Minibinder against a nanoarchaeal PUA domain-containing protein: what each swap does at the interface

The target, a PUA domain-containing protein from Nanoarchaeota (possibly one domain of it): MKSLDKKSRKNLIEILKNNYKIECEKLKNENIFLDEENNIYIYNNIPIAFIKDNKIYPTIFLINECETNMNYIKVNIGAKEKILNGADVFRPGIIEFSDFKKDEIILIISEDDKLLAIGRALYDSNDAIKMEKGKIIENIHYYGDKITKYYLNKIKN
The starting binder, an 85-residue minibinder: SKPVKKKNRAEVLLDFAEHLIERAFKLIEEIGDTEEFEKIKEEVKKKLEELKKNPKLVDIADFIDYLLKLNEYLEKKRKEKEEKQ

Predicted structure:
């Protein structure tokens, strides 16, 4: 695990802002570590971002640490358990869409207003709303996954 | 563009714990409740209320680990019942 230098920290903050609409200026003077074995960025023992397929993604835990303007879907209660087991989101489970584009990373939120996961949109929202069935959002990262278990271990150790 | 109310770190983890509890109680209903399961339900409810009152991240993380193991056990029991039917 290595501490990021100022240039790498600035680059991470710019990626979060430009690619994900997450404003993390408070981090510019903070120690951020990269766990190169697990490809996880860490701030105060919190996994805040991770690397998958050579792309940096935010974590659901970062959402509580920084200002976010990410787009979203809202899902019915019946879809919640499946999403928290890693399932992709299908059209019948979605009860609300914000305005997003294909390939955008968005928040997956339950009907009872709890953040469940982040996912990648497979369609523009305007196209997805017209569909009656099919996979709409690819589940990328959710509460209870490997990153969650990593965080629990950091808290305890 | 803030579809979720911001929560502190303890509240975020307690929300996940509550989900695991709800799932465990649903599994108990599917298996068939017992006197032992009722004791587990009461202990889990009591622990959740204690943690809400005095939330420490280490204690919440320990509770979540327990709940994850409880759900694994209950899922196994549910599957064993299904195989016997």
């Amino acid at each position: 695990m290595k501490s990021l230098d100022k240039k790498s920290r600035k680059n991470l903050i710019e990626i979060l802002k430009n690619n994900y609409k997450i404003e993390c200026e408070k981090l510019k003077n903070e120690n951020i570590f990269l766990d190169e074995e697990n490809n996880i960025y860490i701030y105060n023992n919190i996994p805040i971002a991770f690397i998958k397929d050579n792309k940096i993604y935010p974590t659901i835990f970062l959402i509580n640490e920084c200002e976010t303007n990410m787009n979203y879907i809202k899902v019915n209660i019946g879809a919640k358990e499946k999403i928290l087991n890693g399932a992709d989101v299908f059209r019948p489970g979605i009860i609300e869409f914000s305005d997003f584009k294909k390939d955008e990373i968005i928040l997956i939120i339950s009907e009872d207003d709890k953040l469940l996961a982040i996912g990648r949109a497979l369609y523009d929202s305007n196209d997805a709303i017209k569909m009656e069935k099919g996979k709409i959002i690819e589940n990328i990262h959710y509460y209870g996954d490997k990153i969650t278990k990593y965080y629990l271990n950091k808290i305890k150790n | 563009s803030k579809p979720v109310k911001k929560k502190n770190r303890a509240e975020v983890l307690l929300d996940f714990a509550e989900h695991l509890i709800e799932r465990a109680f649903k599994l108990i209903e599917e298996i068939g409740d017992t006197e032992e399961f009722e004791k587990i339900k009461e202990e889990v409810k009591k622990k959740l209320e204690e943690l809400k009152k005095n939330p420490k991240l280490v204690d919440i993380a320990d509770f979540i680990d327990y709940l994850l193991k409880l759900n694994e056990y209950l899922e196994k029991k549910r599957k064993e019942k299904e195989e016997k039917q």

The site combines greasy and charged surface. Target strands offer Ile46, Tyr72, Leu107 and Ile109, while its helices and loops add Glu65, Glu81, Leu84, Lys114, Tyr143, Gly144, Leu152 and Lys156. The binder meets it with an N-terminal loop, its first helix and its third helix. Every structure and every binding change below is computed; none of it has been measured at the bench. Each mutant is compared with the running best, which starts as the sequence above.

Consider F16I, in the binder's first helix. Relative to the running best, the predicted affinity of this binder for the target is lowered, and by a lot. Phe16 packs on the target's Tyr143 and Gly144; Ile16 keeps only Tyr143. The likely reason is the loss of a broad aromatic ring, which a branched aliphatic chain doesn't replace. The running best stays put.

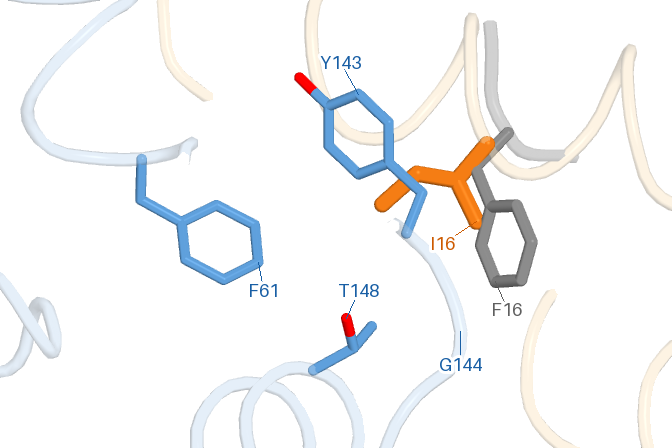
F16I in close-up, with the old side chain in gray, the new one in orange and the target's Phe61, Tyr143, Gly144 and Thr148 in blue. In every panel, a dashed line is a polar contact in that particular model; the text goes by what most predictions agree on, which may be fewer bonds.

The next mutant is K2R + F16L, one swap in the N-terminal loop and one in the first helix. My guess, going by the prediction, is that K2R + F16L weakens binding. Arg2 gains a hydrogen bond to the backbone of the target's Ile63, where Lys2 only brushes Thr68. Leu16, though, touches Tyr143 and no longer Gly144. Lost aromatic surface may outweigh the new hydrogen bond, but the two swaps aren't separated. The running best is unchanged.

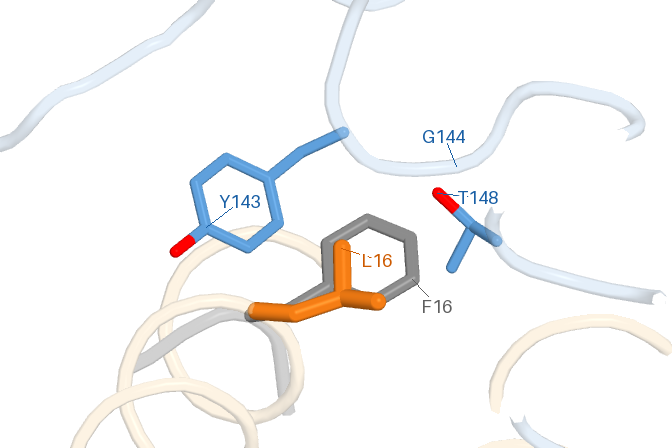
F16L in close-up, with the target's Tyr143, Gly144 and Thr148.

Introducing P3L + K6L into the binder's N-terminal loop decreases its predicted affinity for the target. Leu3 sits on the target's Tyr72 and Ile109 just as Pro3 does. Lys6 has a salt bridge with Glu67 and packs on Asn64; Leu6 packs on Glu65 and Cys66 instead. Giving up a positive charge beside acidic residues is a plausible cause, though P3L could contribute too. This mutant isn't carried forward.

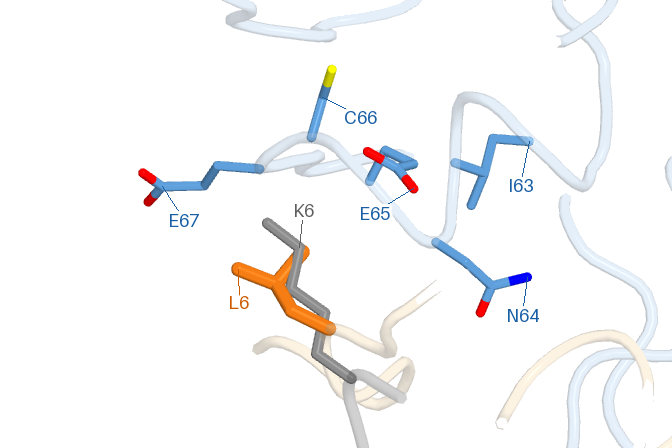
K6L in close-up, with the target's Ile63, Asn64, Glu65, Cys66 and Glu67.

Consider D65E, in the third helix. Relative to the running best, the predicted affinity of this binder for the target is neither raised nor lowered to any real extent. Asp65 makes a salt bridge with the target's Lys156, and Glu65 keeps it while also packing on that lysine. The same charge meets the same partner, which probably explains the flat result. Asp65 stays.

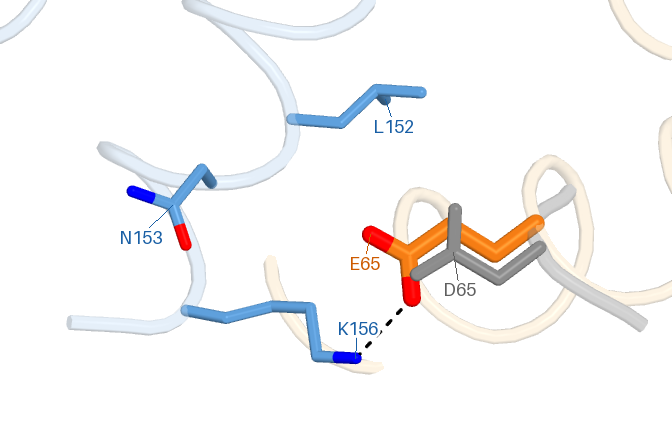
D65E in close-up, with the target's Leu152, Asn153 and Lys156.

Next comes K2P + L68M, pairing the N-terminal loop with the third helix. My guess from the prediction is that K2P + L68M strengthens binding. Lys2 hardly meets the target, whereas Pro2 packs on Thr68, Asn69, Tyr72 and Leu107. Leu68 has no steady contact, and Met68 reaches Gly144 and Lys149. Extra nonpolar contact at both places may be what helps, but nothing here says which swap matters more. Both are carried forward in the new running best.

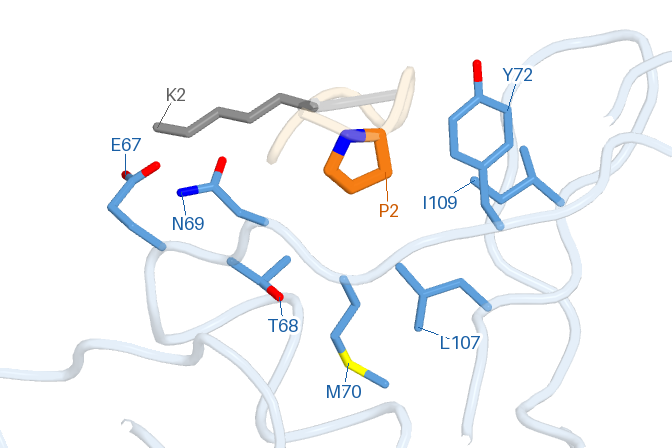
K2P in close-up, with the target's Glu67, Thr68, Asn69, Met70, Tyr72, Leu107 and Ile109.

Introducing R23L into the first helix of that binder increases its predicted affinity for the target. Arg23 only grazes the target's Glu81 and Asn85 in the running best; Leu23 packs on Glu81 and Leu84. A nonpolar side chain probably suits the neighboring leucine better than a loosely held charge does. Lys6 gives up its salt bridge with Glu67 in this model, so the gain comes despite a loss elsewhere. R23L joins the running best.

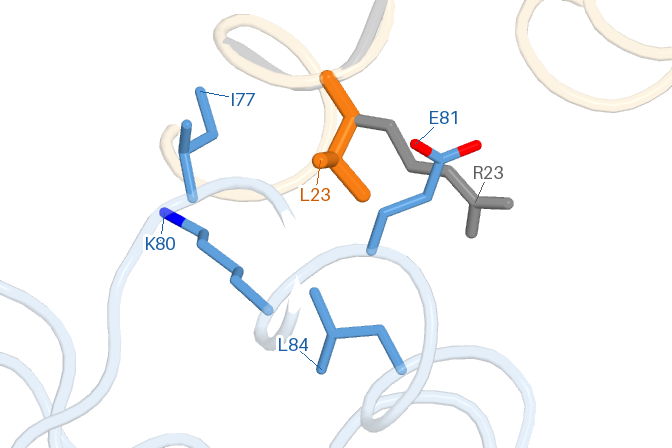
R23L in close-up, the old binder laid onto the new pose, with the target's Ile77, Lys80, Glu81 and Leu84.

Consider F16A, back in the first helix. Relative to the running best, the predicted affinity of this binder for the target is lowered, again by a lot. Phe16 now packs on the target's Tyr143, Gly144 and Thr148, and Ala16 retains only Tyr143. The small side chain likely leaves too little to fill the space the ring occupied. Phe16 stays.

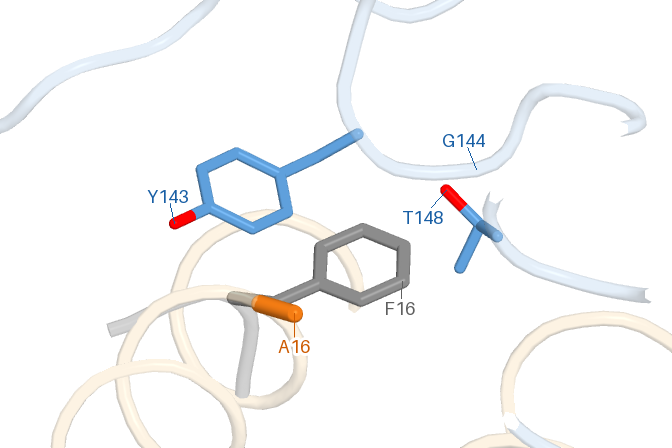
F16A in close-up, with the target's Tyr143, Gly144 and Thr148.

The next mutant is E75L, in the third helix. My guess, following the prediction, is that E75L leaves binding essentially unchanged. Glu75 sits near the target's Glu81, a like charge, and Leu75 scarcely touches that residue. Removing a mild repulsion without gaining real packing would fit so small an effect. The running best keeps Glu75.

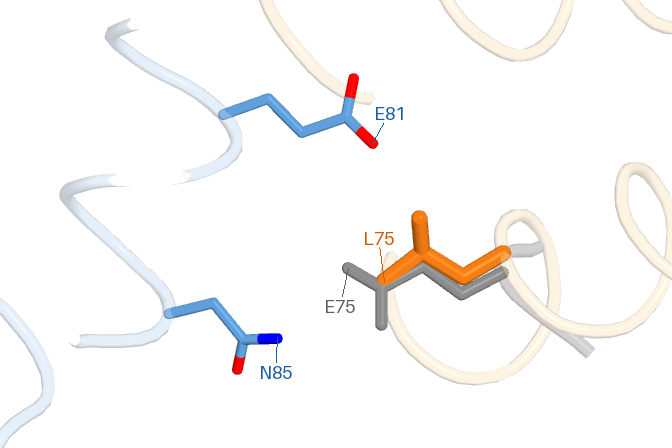
E75L in close-up, with the target's Glu81 and Asn85.

Introducing R9A at the start of the first helix leaves the binder's predicted affinity for the target about where it was. Arg9 hydrogen-bonds to the backbone of the target's Asn44 and packs on Ile46. Ala9 loses both, but its own backbone hydrogen-bonds to Glu65. That new bond may offset part of the loss. Arg9 remains in the running best.

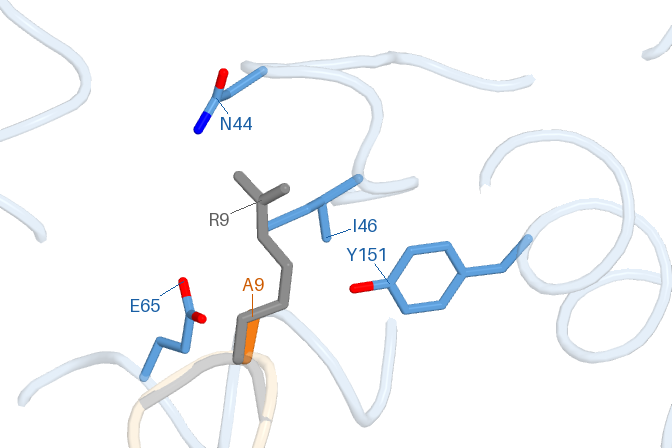
R9A in close-up, with the target's Asn44, Ile46, Glu65 and Tyr151.

Consider E18Y + E75H, in the first and third helices. Relative to the running best, the predicted affinity of this binder for the target is neither raised nor lowered noticeably. Glu18 has a salt bridge with the target's Lys114; Tyr18 packs on that lysine and hydrogen-bonds to Asp112. His75 packs on Glu81. Tyr18 seems to trade one kind of polar contact for another, which could account for the near tie. Neither swap is kept.

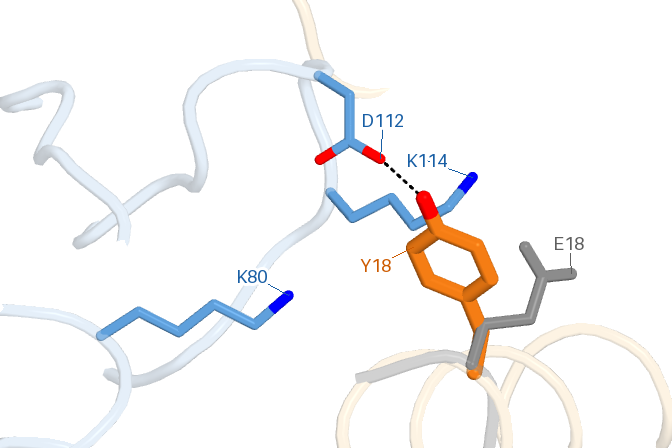
E18Y in close-up, with the target's Lys80, Asp112 and Lys114.

Now F16L + V58P, in the first and third helices. My guess from the prediction is that F16L + V58P weakens binding severely. Leu16 holds on to the target's Tyr143 but drops Gly144 and Thr148. Pro58 packs on Ile155, which Val58 only skims. Proline inside a helix can also disturb its backbone, so the damage can't be pinned on either swap alone. The running best stands.

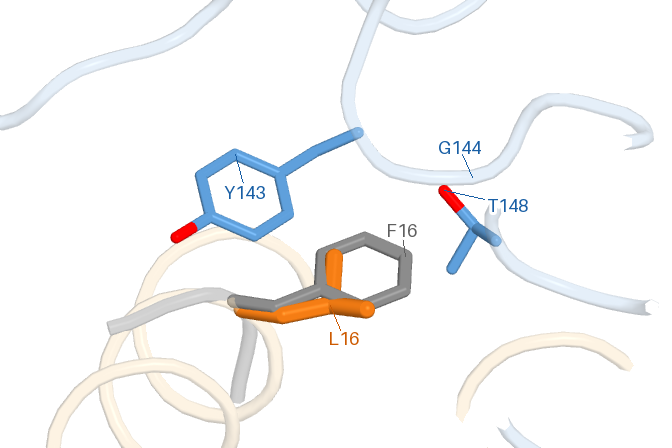
F16L in close-up, in the mutant that also carries V58P, with the target's Tyr143, Gly144 and Thr148.

Introducing D65Q into the third helix leaves the binder's predicted affinity for the target roughly unchanged. The salt bridge from Asp65 to the target's Lys156 gives way to a hydrogen bond from Gln65, which also packs on the lysine. One polar contact apparently stands in for the other. Asp65 is retained.

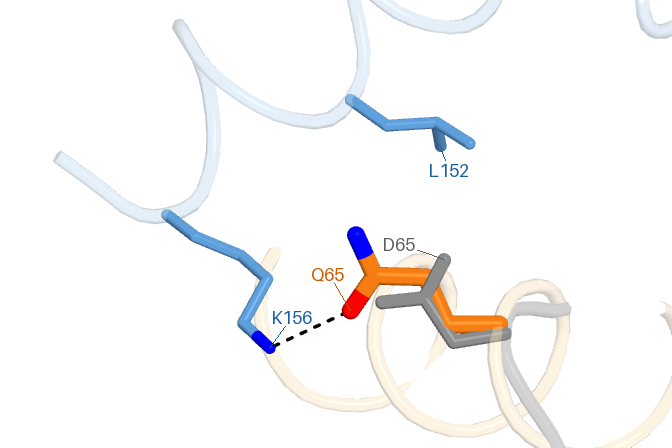
D65Q in close-up, with the target's Leu152 and Lys156.

Consider L23F + L27Q, both in the first helix. Relative to the running best, the predicted affinity of this binder for the target is lowered. Phe23 packs on the target's Glu81 and Leu84, as Leu23 does, and Gln27 loses only a faint touch on Glu81. The contacts at these two positions don't explain the drop. Both leucines stay.

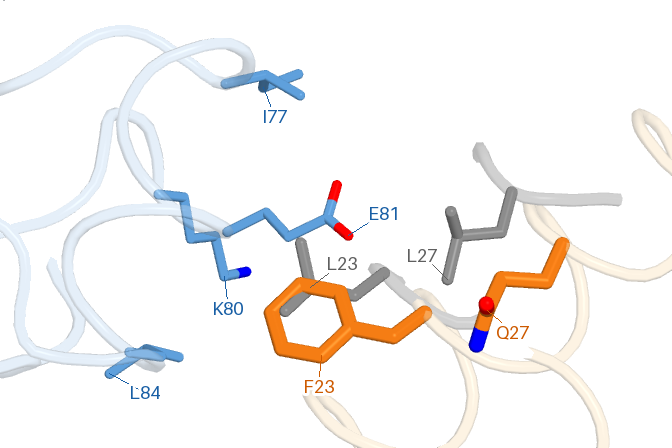
L23F and L27Q in close-up, with the target's Ile77, Lys80, Glu81 and Leu84.

Next is P3K + L23D, in the N-terminal loop and first helix. My guess, on the prediction, is that P3K + L23D weakens binding drastically. Lys3 keeps the target's Tyr72 but loses Ile109 and Asp113. Asp23 loses the packing on Leu84 and puts a negative charge near Glu81. That repulsion is a reasonable suspect, though the swaps come as a pair. The running best is unchanged.

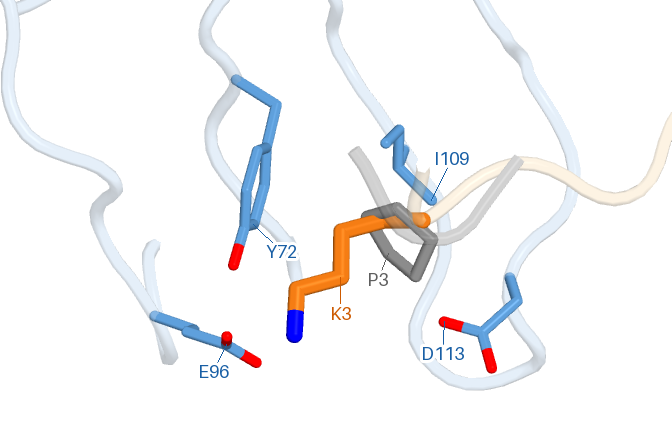
P3K in close-up, with the target's Tyr72, Glu96, Ile109 and Asp113.

Introducing R9E + F16Y into the first helix decreases the binder's predicted affinity for the target. Tyr16 keeps the packing of Phe16 on the target's Tyr143, Gly144 and Thr148. Glu9 still packs on Ile46 and hydrogen-bonds to Tyr151, but lies close to Glu65. Like charges there may be the cost, although an effect of Tyr16 isn't ruled out. Neither swap is carried forward.

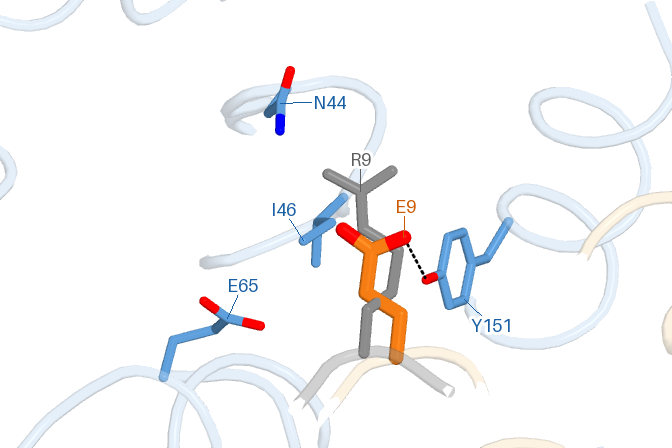
R9E in close-up, with the target's Asn44, Ile46, Glu65 and Tyr151.

That leaves the starting binder plus K2P, L68M and R23L as the overall best, with a predicted affinity far above the start: SPPVKKKNRAEVLLDFAEHLIELAFKLIEEIGDTEEFEKIKEEVKKKLEELKKNPKLVDIADFIDYLMKLNEYLEKKRKEKEEKQ

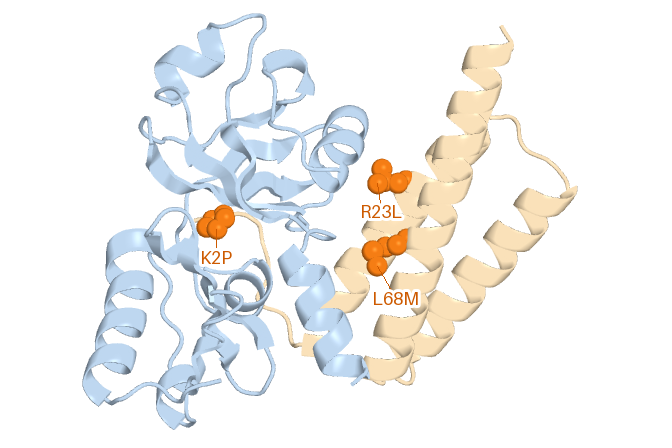
The whole final complex, target in pale blue and binder in pale orange, with the side chains that differ from the start as orange spheres.

So what does this target want from a binder? The predictions favor a large aromatic at position 16, against the target's Tyr143, Gly144 and Thr148. Ile and Ala each cost a lot there on their own; Leu and Tyr were tried only alongside other swaps. At position 23 they favor Leu over Arg, next to Glu81 and Leu84, and a negative charge there looks risky. In the N-terminal loop, Pro2 and Pro3 give compact nonpolar contact near Tyr72, Leu107 and Ile109, though the gain with Pro2 came together with Met68. A positive charge at position 6 suits the acidic patch around Glu65 and Glu67, with the same caution about paired swaps. Position 65 needs only a polar partner for Lys156: Asp, Glu and Gln come out about equal. Position 9 tolerates Ala, but Glu near Glu65 is best avoided. Position 75 is permissive, so it is a poor place to look for large gains.